# Swapping side chains on a minibinder for D-aminoacyl-tRNA deacylase

The target is D-aminoacyl-tRNA deacylase from Pectobacterium carotovorum subsp. carotovorum: MIALIQRVSSASVTVEGKVIGEIDKGLLILLGVEQGDDEQKATRLCERVLGYRIFGDDDGKMNLNVRQAGGNVLVVSQFTLVADTQRGMRPGFSRGAHPSEADRLYQYFVGQCREQGVHTETGQFAADMKVALVNDGPVTFWLQT

The starting design is a 63-residue minibinder: QIVVPLKAKTLEEVEKLREEVEKKYGDNERAYKAAMAALDIMASNLEQGIVSNDPFTLLIVED

Here is the predicted structure of the unmutated complex.
Amino acid sequence: MIALIQRVSSASVTVEGKVIGEIDKGLLILLGVEQGDDEQKATRLCERVLGYRIFGDDDGKMNLNVRQAGGNVLVVSQFTLVADTQRGMRPGFSRGAHPSEADRLYQYFVGQCREQGVHTETGQFAADMKVALVNDGPVTFWLQT
Amino acid sequence: QIVVPLKAKTLEEVEKLREEVEKKYGDNERAYKAAMAALDIMASNLEQGIVSNDPFTLLIVED
């Protein structure tokens, strides 16, 4: 399971001209669900994302995670992270899960973020989403289980 | 550690960056997919009239 995380001062998702999810300070999380993913991988990835130290402390050092920084998360399903590329089916390239399993595990990941006490906003799975953000940095990381 | 600098203020610059990403990172699945996802978001922001300075600079950590 893949999380491409971006530190933001704000982020939002618009579907059919309507904002369906938005946050102020926190993380934009682009989530890719792979073949062979399960709840254990989703839980582990959630722990790694929410514990990742990429927020500045009082000295400006990146020693805080999103919870310690009082930030929120916006979780967006991003099939581009797990889609087949023009490079094809090379050995070692990951593949996306079936849409129904990807949706289930996306919702499970969102639930895990909320169980960790983080205000969690979402996109809409498989919708034509317009994602907007104001980056805070930039600070972007690829996390994977 | 792979650093993929992505800086664009126009849709034309985004499309140029797609070509550069293909050439430079086409054989690195993680870097390619991360850069393409970031460029998709940058293009969406520009279409909505949302402009920020450097909306993405990717730091891909291999672990």

The target site combines a hydrophobic sheet surface (Leu4, Leu30, Val131, Leu133, Trp142), a strand edge at Thr140, and a polar, arginine-rich stretch from Asp84 to Arg95. The binder lays its second helix on the sheet and its second strand along the edge.

Every structure and outcome here comes from a prediction model, and no binding has been measured. Each mutant is compared with the parent sequence, meaning the best design so far, and only swaps that improve on it are kept.

## p.Leu58Tyr

Binder Leu58, in the second strand, rests against target Thr140. Is tyrosine worth a try? Not for binding, where no change is expected. The pose shifts: Tyr58 makes backbone hydrogen bonds with target Pro138 and Thr140, while salt bridges to target Arg87 and Arg90 disappear. Gains and losses may cancel.

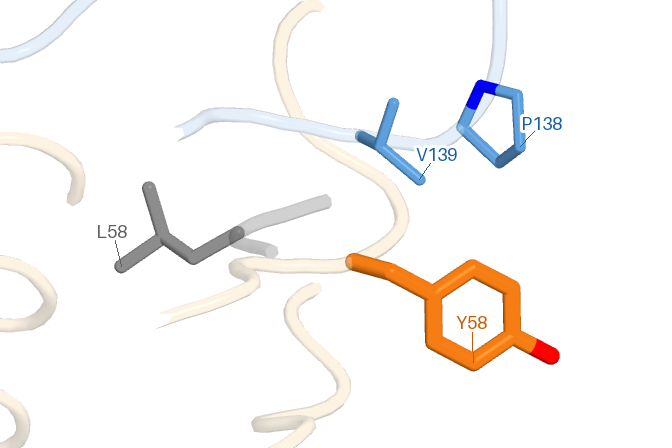
The p.Leu58Tyr swap, with the old binder overlaid on the new pose: old side chain gray, new orange, target Pro138 and Val139 blue. These views use one predicted model apiece and draw its polar contacts as dashes; the text counts only contacts that most of the models share.

## p.Val61Pro

Binder Val61, just past that strand, touches target Phe141. True or false: proline changes binding very little? False; predicted binding improves, and this mutant becomes the parent sequence. Pro61 lies against target Trp142, and binder Pro55 meets target Pro138. Proline's ring suits aromatic faces and may also steady the tail.

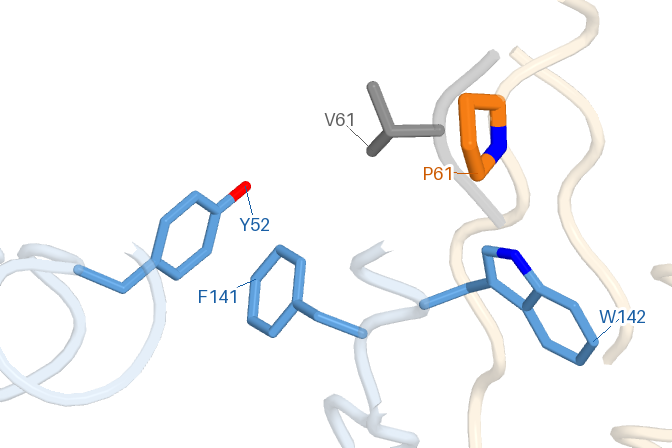
The p.Val61Pro swap beside target Tyr52, Phe141 and Trp142.

## p.Lys33Arg

In the binder's second helix, Lys33 touches target Leu81 and Trp142 and hydrogen-bonds to the Ala83 backbone. Does arginine outperform it? No, it is predicted to underperform badly. Arg33 bonds to the backbone of target Thr80, Leu81 and Ala83 but sits near positively charged Arg95, and binder Thr57 loses its strand pairing. The local gains may come at the strand's expense.

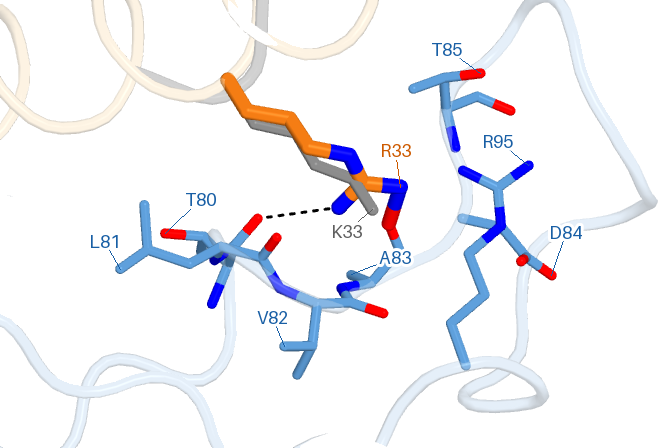
The p.Lys33Arg swap with target Thr80 through Thr85 and Arg95.

## p.Asp27Trp and p.Phe56Val

Binder loop residue Asp27 grazes target Arg87 and Arg90, while strand residue Phe56 nestles against target Gln6, Leu133 and Asn135. Is this pair worth making? Probably not; binding is predicted to fall. Both new side chains make only glancing contact. Valine may be too small to replace the ring, though neither swap is tested alone.

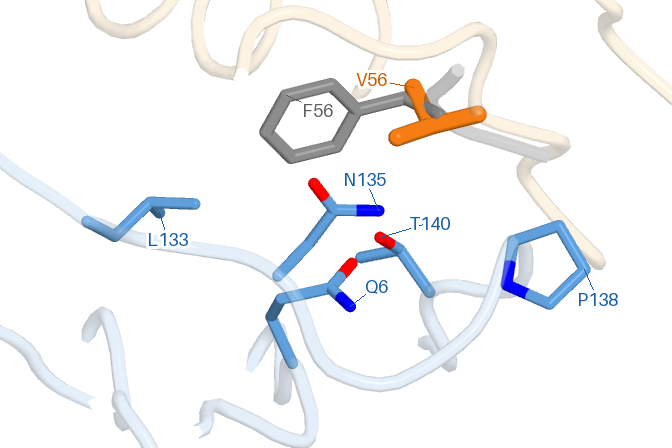
The p.Phe56Val swap near target Gln6, Leu133 and Asn135.

## p.Asp27Pro

Binder Asp27 has only that light contact with the target's arginines. True or false: proline makes little difference? True, according to the model. Pro27 finds no lasting partner, which suggests the aspartate contributes little in this parent sequence.

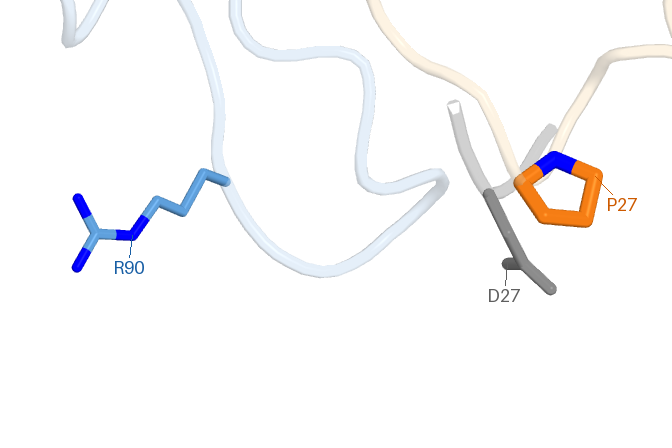
The p.Asp27Pro swap near target Arg90.

## p.Leu58Asn

Binder Leu58 still leans on target Thr140. Does asparagine do better? No, the prediction is far worse, and the binder cannot be placed reliably. Since tyrosine is tolerated, this position may need a bulky residue that favors a strand, which small, polar asparagine is not.

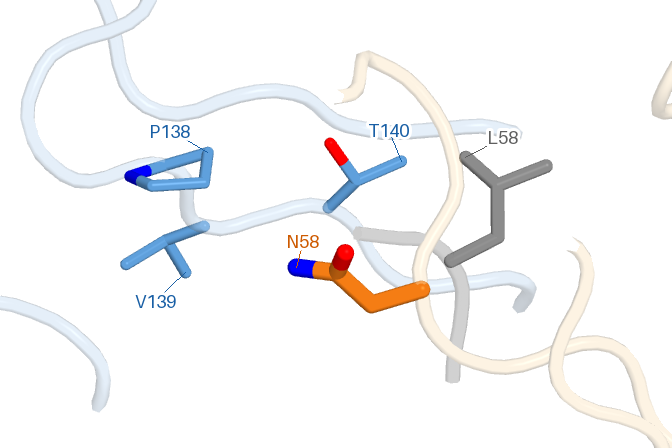
The p.Leu58Asn swap with target Pro138, Val139 and Thr140.

## p.Met36Arg

Met36, in the binder's second helix, brushes target Thr80. Is arginine worthwhile? Probably not; weaker binding is expected. Arg36 hydrogen-bonds to the Thr80 backbone, but binder Ile41 leaves target Leu30 and binder Pro55 leaves target Pro138. The polar bond may not repay that lost packing.

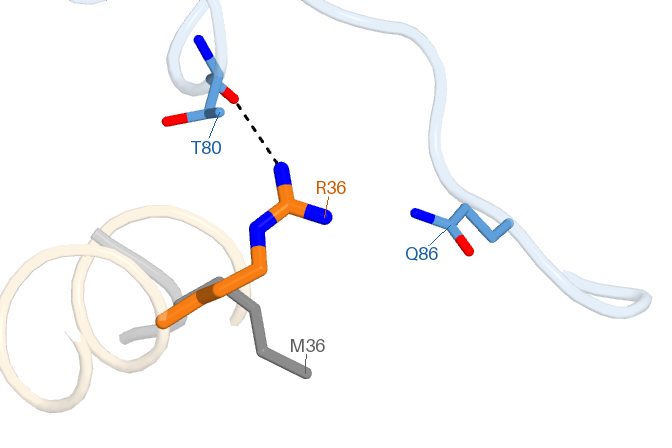
The p.Met36Arg swap beside target Thr80 and Gln86.

## p.Asp27Gly and p.Asp54Ser

Both swaps fall in binder loops: Asp27 skims the target's arginines, and Asp54 hydrogen-bonds with target Asn135 and Gly137. True or false: binding hardly moves? False; modelled binding deteriorates sharply. Gly27 has no stable contact, Ser54 loses the hydrogen bonds, and nearby strand pairing loosens. The approach to the strand may be disturbed, but the two effects cannot be separated.

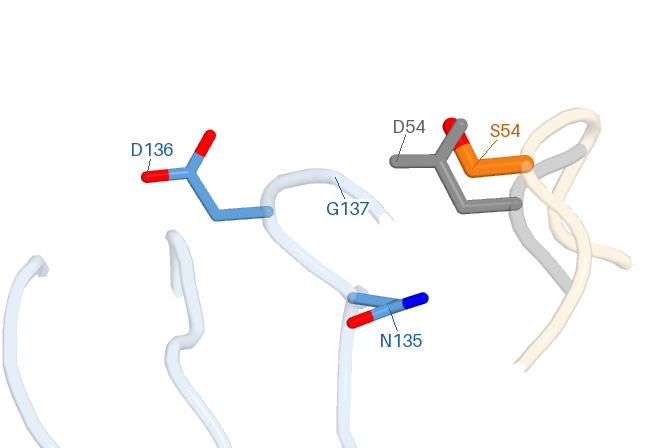
The p.Asp54Ser swap beside target Asn135, Asp136 and Gly137.

## p.Glu29Ser

Binder Glu29, just before the second helix, touches target Phe93. Does the serine mutant outperform the parent sequence? Yes, it is predicted to, and the swap is kept. Ser29 holds no consistent contact, and binder Gly26 loses its bond to target Arg87, so the contacts do not explain the gain.

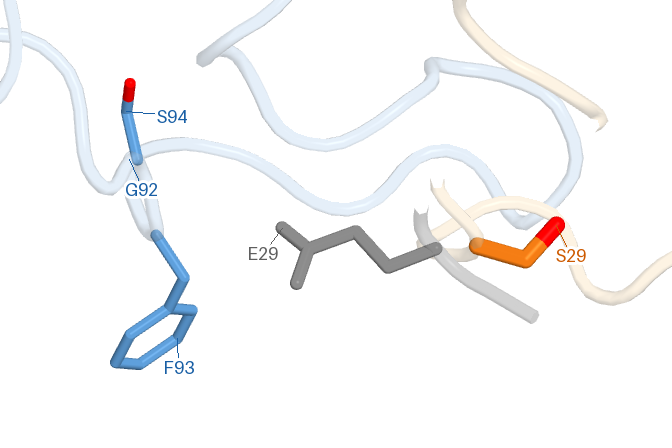
The p.Glu29Ser swap near target Gly92, Phe93 and Ser94.

## p.Tyr32Glu

Tyr32, in the binder's second helix, now has no regular target partner. Is glutamate worth it? Probably not; computed binding drops. Glu32 forms a salt bridge with target Arg87, but binder Ser52 and Asp54 lose bonds to the target backbone. An exposed charge pair may be poor compensation.

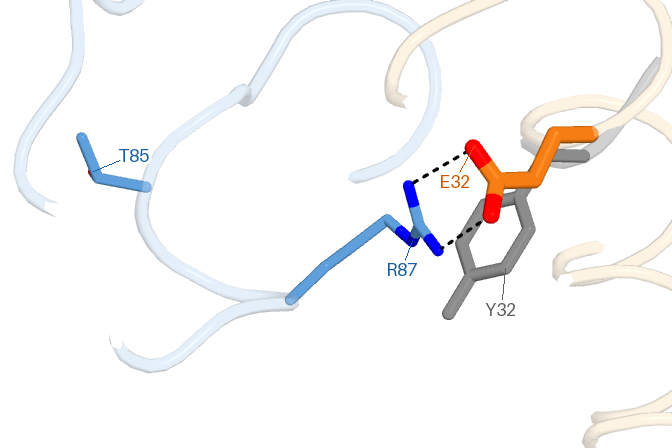
The p.Tyr32Glu swap with target Thr85 and Arg87.

## p.Pro55Lys

Binder loop residue Pro55 touches target Pro138 and bonds through its backbone to target Asn135. True or false: lysine leaves binding much the same? True, as predicted here. Lys55 gives up the Pro138 contact but retains the backbone bond, which may matter more than the side chain.

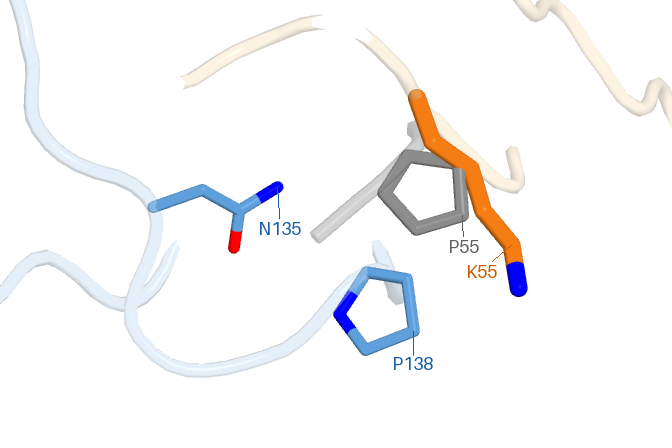
The p.Pro55Lys swap beside target Asn135 and Pro138.

## p.Asn45Gln

Asn45, in the binder's second helix, hydrogen-bonds to the backbone of target Leu133. Does glutamine beat it? No, predicted binding is much weaker. Gln45 keeps the bond and touches target Ala132, but other helix contacts with target Gln144, Ala83 and Val131 are lost. The extra carbon may nudge the helix out of place.

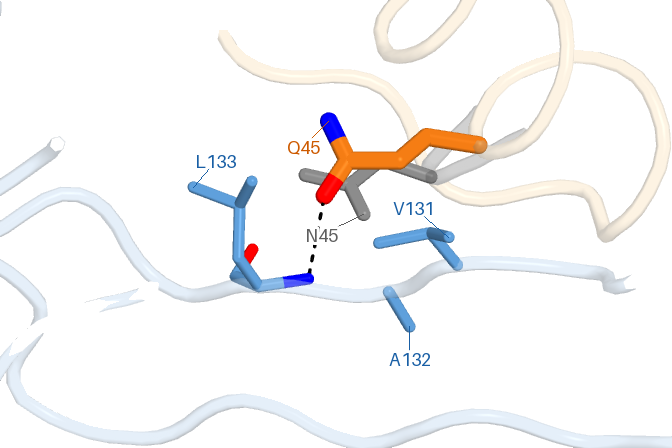
The p.Asn45Gln swap against target Val131, Ala132 and Leu133.

## p.Ala37Gln

On the same binder helix, Ala37 lightly contacts target Leu30, Gln78 and Leu81. Would glutamine pay off? Probably not; a steep fall in binding is predicted, with no trustworthy binding arrangement. There is likely too little room for a long polar side chain.

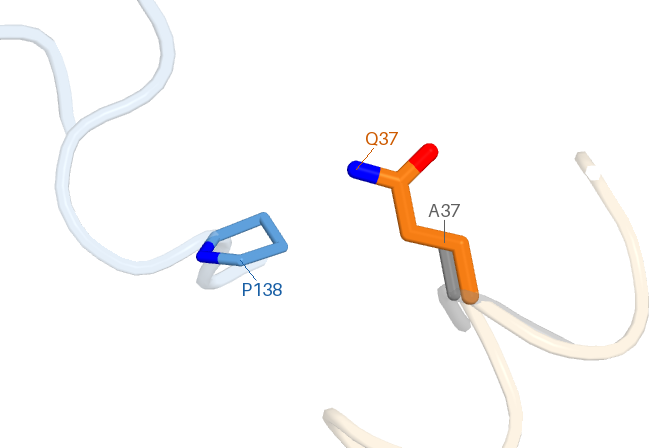
The p.Ala37Gln swap, with the old binder overlaid on the new pose and target Pro138 drawn.

## p.Asn45Phe

Binder Asn45 offers its amide to the target's Leu133 backbone. True or false: phenylalanine has little effect? False; predicted binding deteriorates greatly, and the pose becomes uncertain. The ring is bulky and cannot make that bond. Together with glutamine, it suggests that both length and polarity matter here.

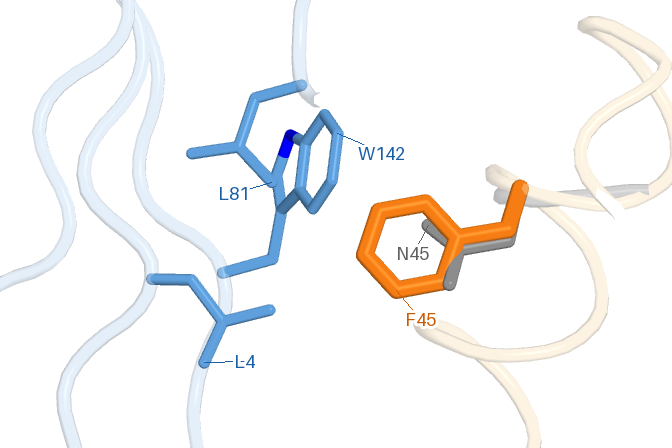
The p.Asn45Phe swap, with the old binder overlaid on the new pose and target Leu4, Leu81 and Trp142 drawn.

## p.Lys33Arg alongside Ser29

Binder Lys33 now touches target Leu81, bonds to the Ala83 backbone and lies near Arg95. Does arginine outperform it in this parent sequence? Yes, modelled binding improves, and the swap stays. Arg33 bonds to the backbone of target Leu81 and lies against Arg95 despite their like charges, while binder Ala37 settles against target Gln78 and Thr80.

Only p.Glu29Ser separates this mutant from the earlier, much poorer arginine mutant. The smaller neighbor may let arginine fit without disturbing the strand.

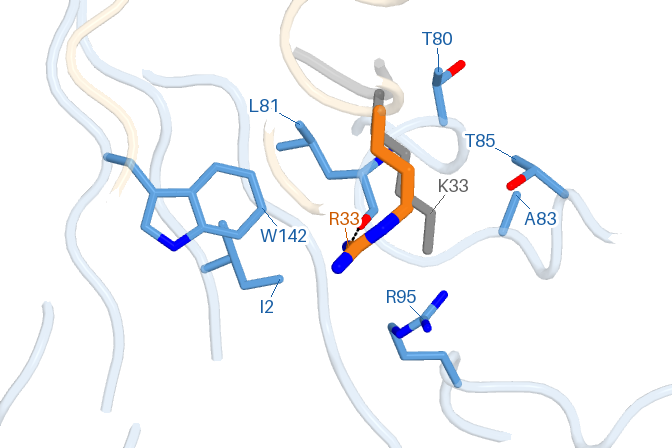
The p.Lys33Arg swap among target Thr80, Leu81, Arg95 and Trp142.

## p.Asp27Gln and p.Ile41Met

Binder Asp27 now hydrogen-bonds with target Thr85 and Arg87, and helix residue Ile41 sits on target Leu30, Val131 and Leu133. Are these swaps worth making? Probably, yes. A gain in binding is predicted, and both carry forward. Gln27 only grazes Thr85, Met41 contacts Leu30 and Val131, and binder Asp40 gains a bond to target Thr80. Flexible methionine might seat the helix better, but neither swap can be credited alone.

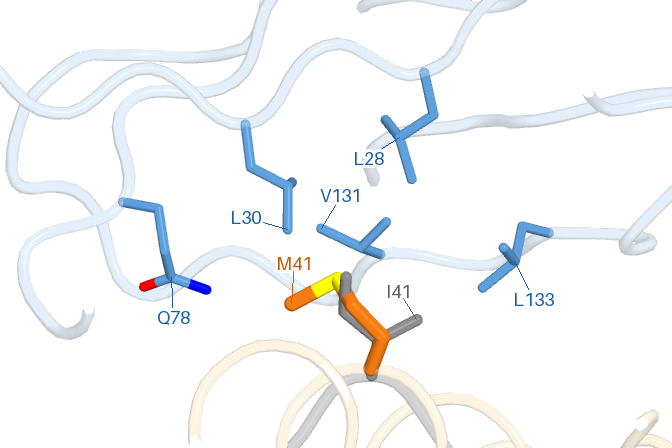
The p.Ile41Met swap among target Leu30, Val131 and Leu133.

## p.Ala34His

Ala34, in the binder's second helix, tucks against target Leu4 and Trp142. True or false: histidine changes little? False; the binding prediction is far poorer, and no dependable pose emerges. A polar ring probably cannot fit this snug hydrophobic spot.

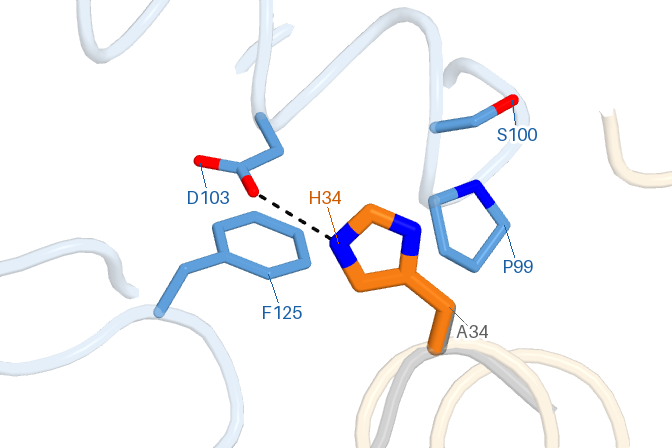
The p.Ala34His swap, with the old binder overlaid on the new pose and target Pro99, Ser100, Asp103 and Phe125 drawn.

## p.Asn28Arg

Binder loop residue Asn28 hydrogen-bonds with target Asp84, Gln86 and Arg95. Does arginine outdo it? No, the two are expected to perform alike. Arg28 forms a salt bridge with target Asp84 but approaches target Arg87, so repulsion and lost hydrogen bonds may offset the attraction.

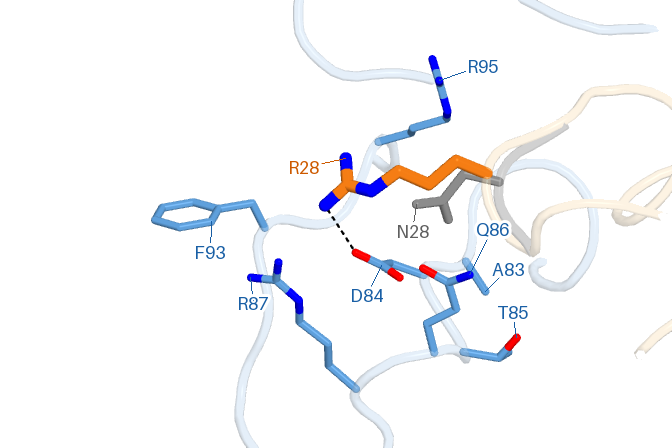
The p.Asn28Arg swap near target Asp84, Gln86, Arg87 and Arg95.

## p.Leu59Tyr

Binder strand residue Leu59 pairs its backbone with target Thr140 and touches Phe141. Is tyrosine worth having? Not for binding; no change is predicted. Tyr59 keeps both contacts and adds a backbone bond with target Trp142, while binder Asn28 loses its bond to target Arg95. Either side chain seems to cover Phe141 adequately.

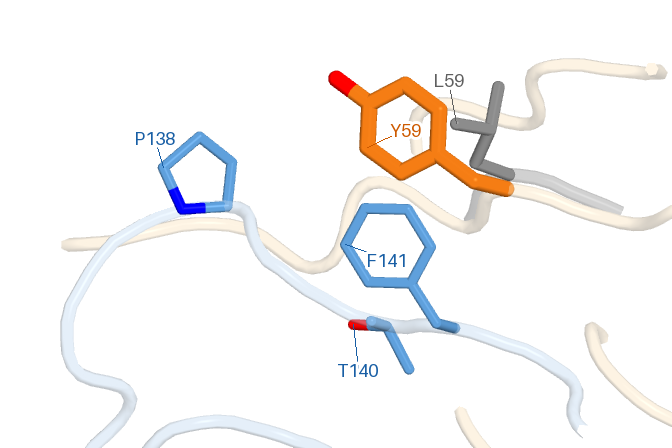
The p.Leu59Tyr swap beside target Pro138, Thr140 and Phe141.

## The resulting design

The best design carries p.Asp27Gln, p.Glu29Ser, p.Lys33Arg, p.Ile41Met and p.Val61Pro. It is predicted to bind far better than the start, with a confidently modelled interface.

Its sequence is: QIVVPLKAKTLEEVEKLREEVEKKYGQNSRAYRAAMAALDMMASNLEQGIVSNDPFTLLIPED

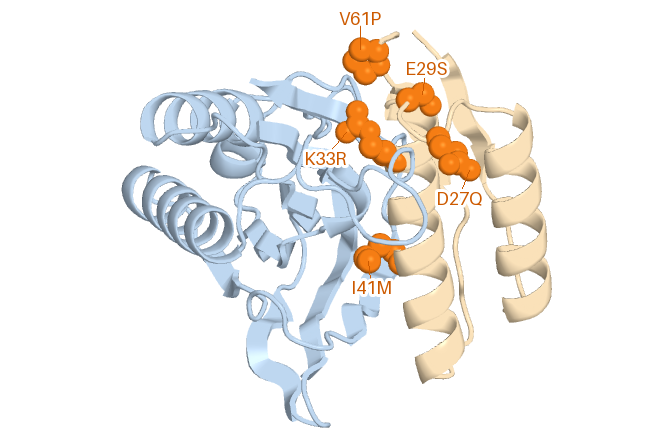
The final complex, with the target pale blue, the binder pale orange and side chains changed from the start as orange spheres.

## What this target wants from a binder

The predictions favor a closely fitting helix. That means small side chains at binder positions 34 and 37, a hydrophobic one at 41 against target Leu30 and Val131, and asparagine's short amide at 45 for the target's Leu133 backbone. Arginine at binder position 33, reaching target Leu81, is favored with serine at 29 but not with glutamate.

They also favor a binder strand whose residues 57 and 59 pair with the backbone of target Thr140. Large hydrophobic or aromatic side chains suit binder positions 58 and 59, and probably 56, while proline at 61 suits target Trp142. Binder loop positions 27, 28 and 55 appear more forgiving.

The changes to avoid are added bulk at binder positions 34, 37 and 45, a small polar residue at 58, and new charges, such as Glu32 or Arg36, that gain a local contact while loosening the fit elsewhere.